The target is a thioredoxin-like protein from Bacillales.

Target sequence: MEKLESVAQFARLLEENRRFFLLKHSLTCPISQAAFEEYESFANDYGEIDYYYLAVQEARPLSDHIAETFHVKHESPQAILFNQENVAWHASHWKITAETLAKAVESEI

Starting binder, 71 residues: QNYRALLTGMSKEGAVRYMENELRRALRQRGATEADQNMLVRFIKRQAKKLSQEALINTFIRMMQEIRAHQ

Predicted complex (target, then binder):
Amino acid sequence: MEKLESVAQFARLLEENRRFFLLKHSLTCPISQAAFEEYESFANDYGEIDYYYLAVQEARPLSDHIAETFHVKHESPQAILFNQENVAWHASHWKITAETLAKAVESEI
Amino acid sequence: QNYRALLTGMSKEGAVRYMENELRRALRQRGATEADQNMLVRFIKRQAKKLSQEALINTFIRMMQEIRAHQ
């Protein structure tokens, strides 16, 4: 899993990768920590896609940019699947599970 | 509810069982699936292996507050 810190990093990622997951993580939220651990576990078990995250407290301009550009209401924790430079799926809070992540990536093959 | 007073008086194992039941109940009231419930229950059980009972109670209280605040 790779941490994103800037809009420029994200813009390059979006141009260069057909599909990837991004997690908006809050460093101070127990439910976000739970989601982060679920996401990390899923990433270890399903390696056919790339996994990124941002920490909202550290990358607020990037977090805001994503919400504004793709019209996805900002939440944390929030998992987003990008496919062909668009949002294909997103979920927030306790809905970020291995089951929902698996269904999302399988739908967007 | 006064979770701190109640949970402080339990064994750690009893407190974890209580936390699990309360998390599932709160999530069901939000329409959460069993998978959603299991995700947070797995997390609280992992935290119990790492944290003191006082820190675990603090974590649980914050989780309950966040569940109540979300729709």

All the structures and outcomes below were computed; none of them was measured in a lab.

### Variant 1: positions 36, 43 and 66

This variant put leucine in place of Asp36, histidine in place of Phe43 and lysine in place of Glu66. In the parent (the best design so far, here the starting one), Asp36 on binder helix 3 lay against the target's Trp94 and Lys95 and formed a salt bridge with Lys95. Phe43, on the same helix, covered the target's Pro30, Gln33, Ala34 and Glu37. Glu66 on helix 4 rested on the target's Ile31.

The variant was a much poorer predicted binder, so the parent stayed. The model gave no pose reliable enough to read new contacts from. One plausible factor is that leucine could not pair with the charge on Lys95, but the three mutations can't be separated.

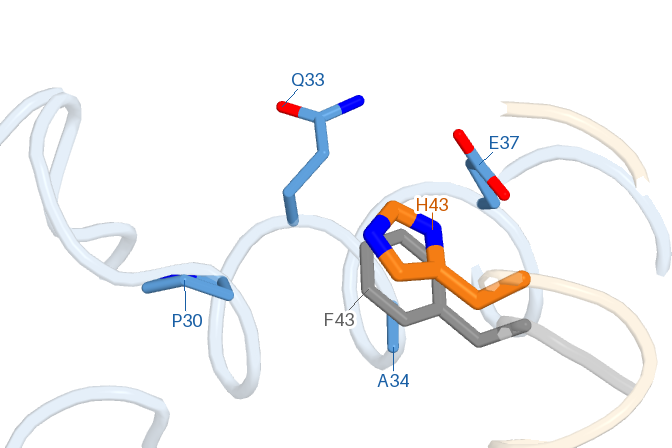
Histidine (orange) in place of the binder's Phe43 (gray), with the target's Pro30, Gln33, Ala34 and Glu37 in blue. Each close-up shows one of several predicted models, with close polar atoms joined by dashes; only those that persist from model to model count as bonds in the text.

### Variant 2: positions 43 and 70

Here asparagine replaced both Phe43 and His70. Phe43 had the four target neighbors described above; His70, near the end of helix 4, sat against the target's His93 and Trp94.

Computed binding went down by a large margin, and the parent was kept. Asn43 touched only the target's Ala34 and hydrogen-bonded to Glu37, losing Pro30 and Gln33. Asn70 still reached His93 and Trp94, and the binder's Met39 picked up the target's Ala35. The likely reason is that a small polar side chain covered much less of this patch than the phenyl ring had.

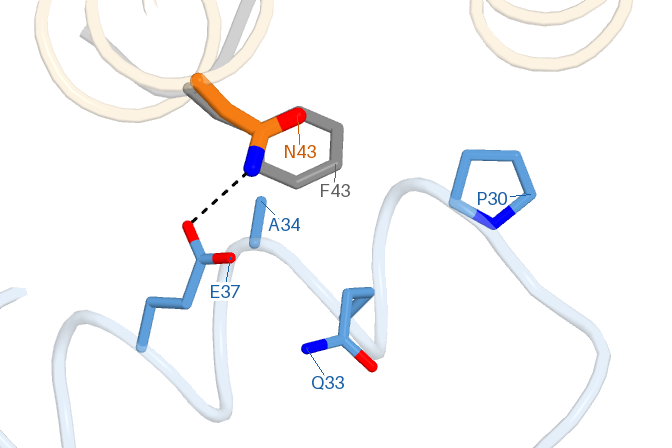
Asparagine in place of the binder's Phe43, near the target's Pro30, Gln33, Ala34 and Glu37.

### Variant 3: positions 27, 42 and 62

Three mutations came together: tyrosine in place of Leu27, serine in place of Arg42 and glutamine in place of Arg62. Leu27 on helix 2 packed against the target's Trp94. Arg42 on helix 3 made a salt bridge with the target's Glu38. Arg62 on helix 4 touched Pro30, and its side chain hydrogen-bonded to the backbone of Thr28.

This was a far poorer predicted binder, and the parent remained. The whole binder moved in the model. Tyr27 packed on Trp94 and hydrogen-bonded to it, Ser42 had no lasting contact, and Gln62 touched Ile31 instead of Thr28 and Pro30. Binder residues Arg30 and Asp36 came away from Trp94, while Lys50 gained a salt bridge with the target's Glu37. Two positive charges facing an acidic target helix were lost, which may have contributed.

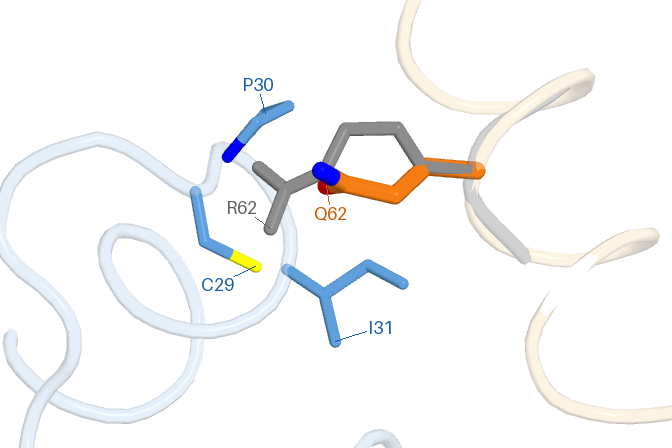
Glutamine in place of the binder's Arg62, with the old binder laid onto the new pose and the target's Cys29, Pro30 and Ile31 shown.

### Variant 4: positions 27 and 42

The next variant had isoleucine in place of Leu27 and histidine in place of Arg42. The parent was still the starting design, so Leu27 lay on the target's Trp94 and Arg42 was paired with Glu38.

It was a better predicted binder and became the new parent. Ile27 kept the contact with Trp94. His42 made no lasting contact, so the salt bridge to Glu38 was gone, and the binder's Ala35 now touched the target's Glu99. Isoleucine is as greasy as leucine, which probably explains why Trp94 stayed covered. The contacts don't show where the gain came from.

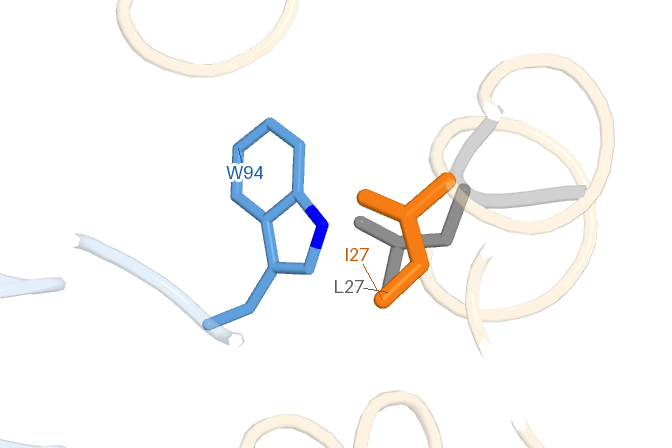
Isoleucine in place of the binder's Leu27, beside the target's Trp94.

### Variant 5: positions 32 and 66

Asparagine took the place of Ala32, and arginine the place of Glu66. Ala32, in a loop, was only marginally in contact with the target's Trp94 and Lys95. In this parent, Glu66 rested on the target's Cys29 and Ile31, and its side chain hydrogen-bonded to the backbone of Ile31.

Computed binding dropped heavily, and the parent was unchanged. No dependable pose came out, so there are no new contacts to compare. Swapping a negative side chain for a long positive one at position 66 is a reasonable suspect, though Asn32 can't be cleared.

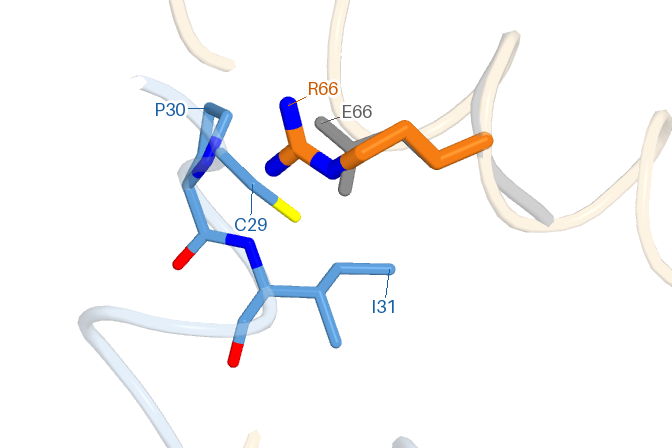
Arginine in place of the binder's Glu66, laid onto the earlier design's pose, with the target's Cys29, Pro30 and Ile31.

### Variant 6: positions 39 and 62

This one combined phenylalanine in place of Met39 with glutamine in place of Arg62. Met39, on helix 3, nestled among the target's Ala34, Glu38, Trp94 and Thr97. Arg62 touched Pro30 and hydrogen-bonded to the backbone of Thr28.

It turned out a much poorer predicted binder, and the parent held. Oddly, both new residues kept the old contacts, and Phe39 added the target's Ala35. The losses were elsewhere: the binder's Ala35 left Glu99, and Leu40 left Ile31. Those changes look too small to explain the size of the drop. The missing positive charge at position 62 is one possible contributor.

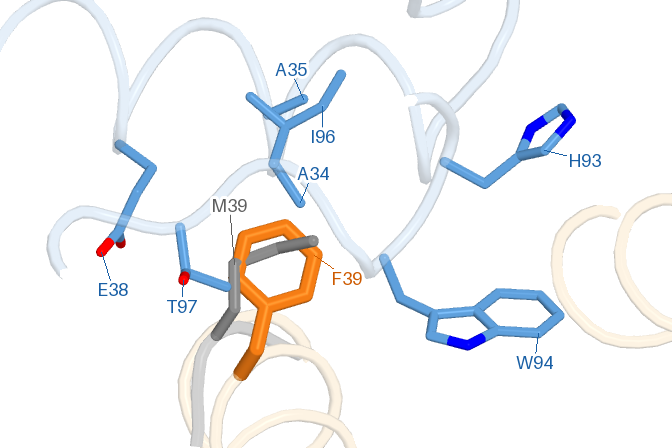
Phenylalanine in place of the binder's Met39, among the target's Ala34, Ala35, Glu38, His93, Trp94, Ile96 and Thr97.

### Variant 7: positions 40 and 66

Phenylalanine replaced Leu40 and tyrosine replaced Glu66. Leu40 on helix 3 packed against the target's Ile31 and Trp94, while Glu66 had its contacts with Cys29 and Ile31 and its hydrogen bond to the backbone of Ile31.

The outcome was a far poorer predicted binder, so the parent carried on. Again the model settled on no trustworthy pose. Both mutations brought in bulky rings, and a likely problem is that there was too little room for one or both of them.

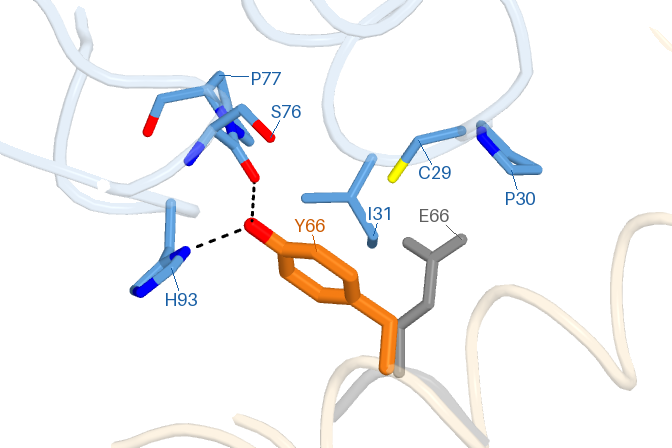
Tyrosine in place of the binder's Glu66, near the target's Cys29, Pro30, Ile31, Ser76, Pro77 and His93.

### Variant 8: positions 36, 39 and 43

Three helix 3 residues changed at once: glutamate in place of Asp36, isoleucine in place of Met39 and leucine in place of Phe43. Asp36 touched Trp94 and was paired with Lys95, Met39 reached Ala34, Glu38, Trp94 and Thr97, and Phe43 covered Pro30, Gln33, Ala34 and Glu37, all on the target.

Computed binding fell a long way, and the parent stayed in place. Glu36 still touched Trp94 and Lys95, but without the salt bridge. Ile39 lost Trp94, and Leu43 kept only Pro30 and Ala34. Leu40 also came off Trp94. The simplest reading is that the smaller side chains at 39 and 43 left greasy target surface uncovered.

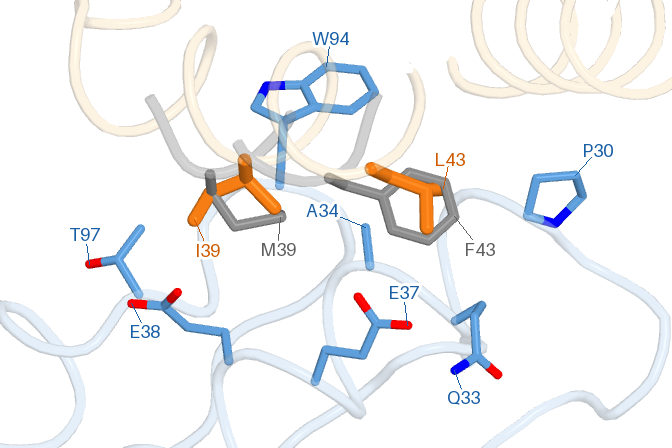
Isoleucine in place of Met39 and leucine in place of Phe43 on the binder, with the target's Pro30, Gln33, Ala34, Glu37, Glu38, Trp94 and Thr97.

### Variant 9: positions 27 and 31

Glycine went in for Ile27 and asparagine for Gly31. Ile27 sat on the target's Trp94; Gly31, in the loop after helix 2, was at most grazing Lys95.

This was a poorer predicted binder, though not drastically so, and the parent was retained. Neither new residue held a lasting contact with the target. Glycine has no side chain to lay against Trp94, which probably accounts for at least part of the loss.

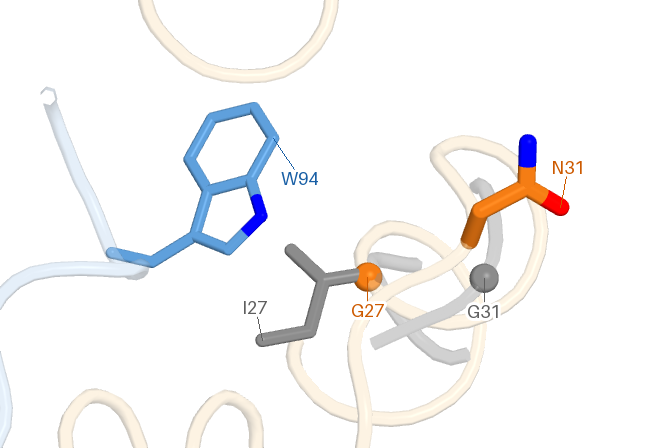
Glycine in place of Ile27 and asparagine in place of Gly31 on the binder, with the target's Trp94.

### Variant 10: positions 30 and 62

Threonine replaced Arg30, and lysine replaced Arg62. Arg30 on helix 2 lay along the target's Trp94. Arg62 touched Pro30 and hydrogen-bonded to the backbone of Thr28.

Computed binding went up, and this variant became the parent. Thr30 was left with only a marginal contact to Trp94, while Lys62 reproduced both of the arginine's interactions. Lysine keeps the positive charge, which fits with the contacts surviving. Nothing in them explains the improvement itself.

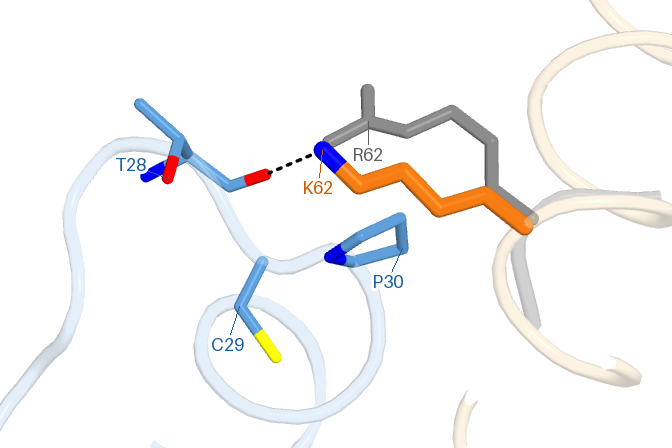
Lysine in place of the binder's Arg62, with the target's Thr28, Cys29 and Pro30.

### Variant 11: positions 36, 46 and 66

The mutations were glutamate in place of Asp36, valine in place of Arg46 and glutamine in place of Glu66. Asp36 had its salt bridge with the target's Lys95, Arg46 on helix 3 had one with Glu37, and Glu66 hydrogen-bonded to the backbone of Ile31 while touching Cys29 and Ile31.

The result was a poorer predicted binder, and the parent was kept. Glu36 retained its packing but not the salt bridge, Val46 had no lasting contact, and Gln66 kept its packing but lost the hydrogen bond. An uncharged valine cannot pair with Glu37, a likely part of the cost.

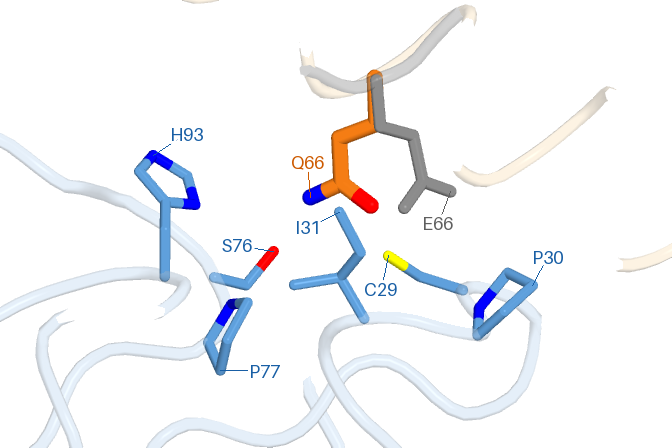
Glutamine in place of the binder's Glu66, with the target's Cys29, Pro30, Ile31, Ser76, Pro77 and His93.

### Variant 12: positions 36 and 66

Alanine stood in for Asp36 and isoleucine for Glu66. The residues they replaced supplied the salt bridge to the target's Lys95 and the hydrogen bond to the backbone of Ile31.

Computed binding was essentially unchanged, so the parent was not replaced. Ala36 touched only Trp94, and Ile66 packed on Pro30 and Ile31. Thr30 gained a hydrogen bond to Trp94 and the binder's Ala35 gained Thr97, while Thr59 lost Pro30. Greasy contact from Ile66 may have offset the lost polar interactions.

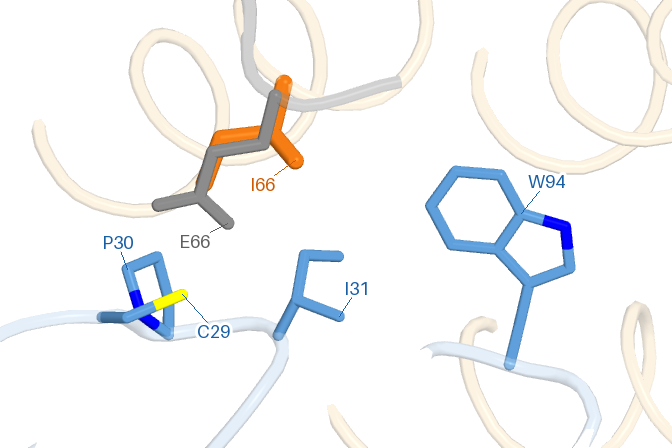
Isoleucine in place of the binder's Glu66, with the target's Cys29, Pro30, Ile31 and Trp94.

### Variant 13: positions 32, 39 and 66

Tryptophan replaced Ala32 and Glu66, and glycine replaced Met39. Ala32 was marginal to the interface. Met39 touched the target's Ala34, Ala35, Glu38, Trp94 and Thr97, and Glu66 held Cys29 and Ile31.

It was a much poorer predicted binder, leaving the parent as it was. No reliable pose emerged. Glycine at 39 would remove a side chain with five target neighbors, a probable contributor, but two added tryptophans muddy the picture.

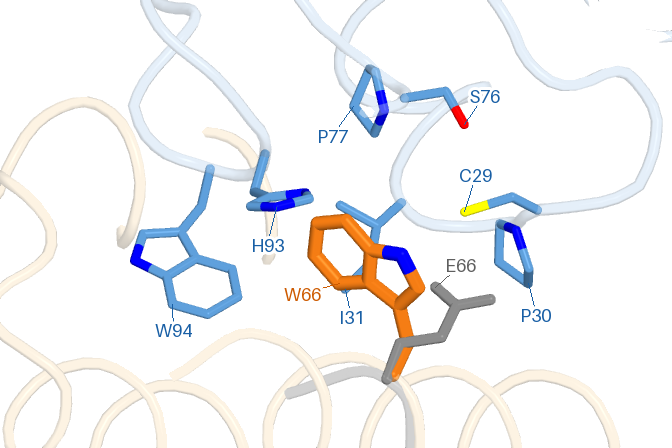
Tryptophan in place of the binder's Glu66, laid onto the earlier design's pose, with the target's Cys29, Pro30, Ile31, Ser76, Pro77, His93 and Trp94.

### Variant 14: positions 66 and 67

Two neighbors on helix 4 changed: arginine in place of Glu66 and methionine in place of Ile67. Glu66 had its usual contacts with Cys29 and Ile31, and Ile67 rested on the target's Trp94.

Computed binding collapsed again, with no dependable pose, and the parent stood. Arginine at 66 had already appeared in a variant that fared this badly with a different partner. That points toward the charge reversal as a cause, without proving it.

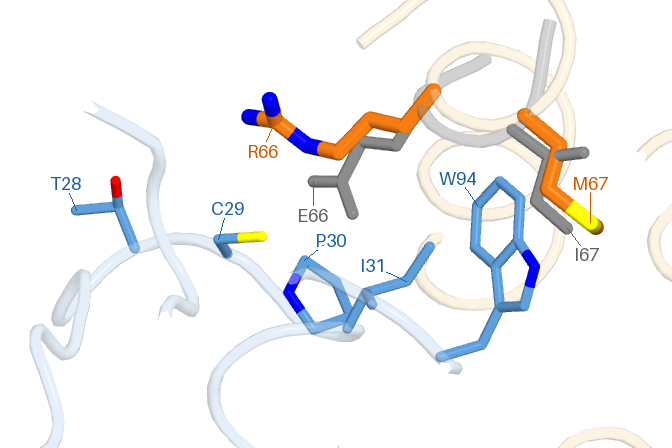
Arginine in place of Glu66 and methionine in place of Ile67 on the binder, laid onto the earlier design's pose, with the target's Thr28, Cys29, Pro30, Ile31 and Trp94.

### Variant 15: positions 62 and 66

Tryptophan replaced Lys62 and leucine replaced Glu66. Lys62 touched Pro30 and hydrogen-bonded to the backbone of Thr28; Glu66 did the same kind of job at Ile31.

This was a far poorer predicted binder, and the parent remained. The binder shifted on the target. Trp62 packed on Cys29, Pro30 and Ile31, and Leu66 moved to His93 and Trp94, but Met39 lost Ala34 and Trp94, and Asp36 lost Trp94. Two greasy side chains in place of two charged ones probably favored a different, weaker arrangement.

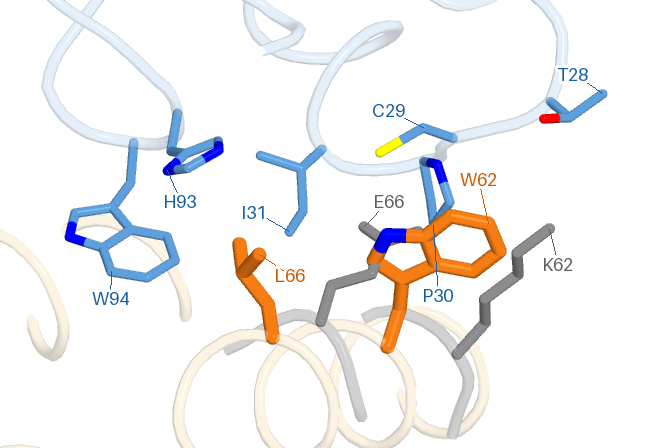
Tryptophan in place of Lys62 and leucine in place of Glu66 on the binder, with the target's Thr28, Cys29, Pro30, Ile31, His93 and Trp94.

### Variant 16: positions 27, 33 and 46

Asparagine replaced Ile27, isoleucine replaced Thr33 and lysine replaced Arg46. Ile27 packed on the target's Trp94, Thr33 in the loop had no lasting contact, and Arg46 was paired with Glu37.

The variant was a much poorer predicted binder, and the parent was kept. The model offered no pose worth interpreting. Lysine preserves the positive charge at 46, so polar asparagine facing Trp94 seems the likelier problem, though this is only an inference.

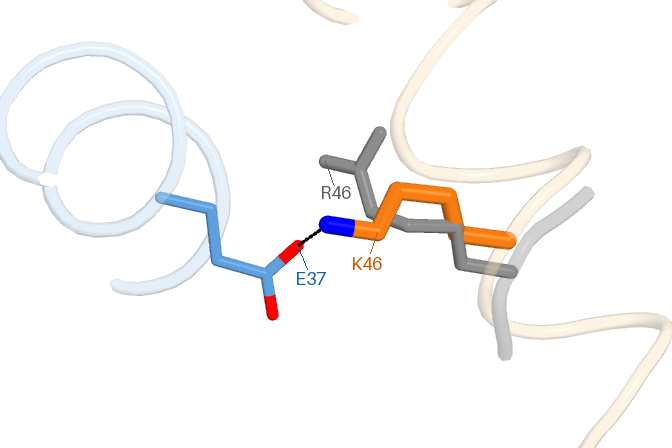
Lysine in place of the binder's Arg46, with the target's Glu37.

### Variant 17: positions 34, 36 and 70

This variant carried arginine in place of Glu34, glutamate in place of Asp36 and tyrosine in place of His70. Glu34 made no lasting contact. Asp36 touched Trp94 and Lys95 and was paired with the latter, and His70 packed on His93 and Trp94.

It was a better predicted binder and became the parent. Arg34 was still free of the target, Glu36 kept its packing without the salt bridge, and Tyr70 stayed on His93 and Trp94. Tyrosine's larger aromatic ring may have suited that pair, but the contact list hardly changed and the credit can't be divided.

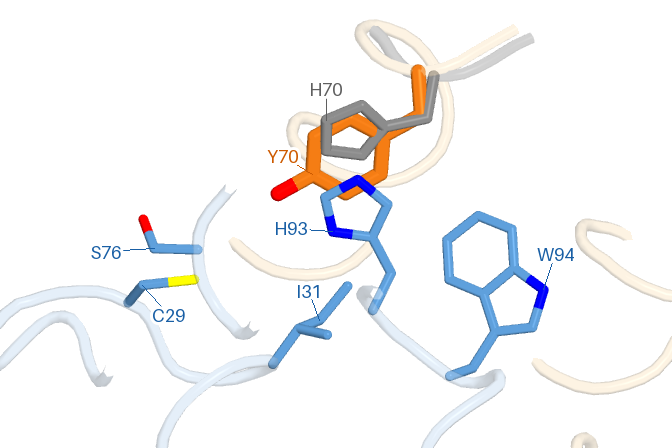
Tyrosine in place of the binder's His70, with the target's Cys29, Ile31, Ser76, His93 and Trp94.

### The final design

Variant 17 was the best overall, and a far better predicted binder than the starting design. It carries Ile27, Thr30, Arg34, Glu36, His42, Lys62 and Tyr70.

Final binder: QNYRALLTGMSKEGAVRYMENELRRAIRQTGATRAEQNMLVHFIKRQAKKLSQEALINTFIKMMQEIRAYQ

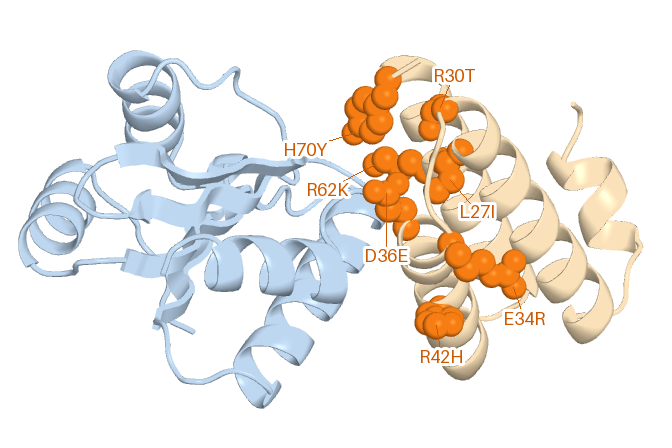
The whole final complex, with the target in pale blue, the binder in pale orange and the side chains that differ from the start as orange spheres.

### What this target wants from a binder

Every variant changed at least two residues, so these lessons are what the predictions favor, not proven single effects.

The target's Trp94 wants greasy cover. Leucine or isoleucine served at binder position 27, while variants with tyrosine, glycine or asparagine there did worse. Leu40 and Ile67 help, and their only replacements came in poor variants. At position 70 an aromatic ring looks suitable, with tyrosine in the best design.

Around the target's Pro30 and Ala34, the predictions favor Phe43 and Met39. Every replacement tried at either position, whether smaller, more polar or, at 39, bulkier, came in a much poorer variant.

Charge matters at the edges. Position 62 favors lysine or arginine, which reach the backbone of Thr28; glutamine and tryptophan fared badly. Arg46 suits the target's Glu37. Glu66 is the safest choice beside Ile31: lysine, arginine and large aromatics are best avoided, although isoleucine, paired with alanine at 36, broke even. Position 36 is more forgiving, since glutamate appears in the best design and alanine was tolerated in that same pairing.

Not every contact is worth defending. The salt bridge from Arg42 to Glu38 and the packing of Arg30 on Trp94 both disappeared in variants that improved.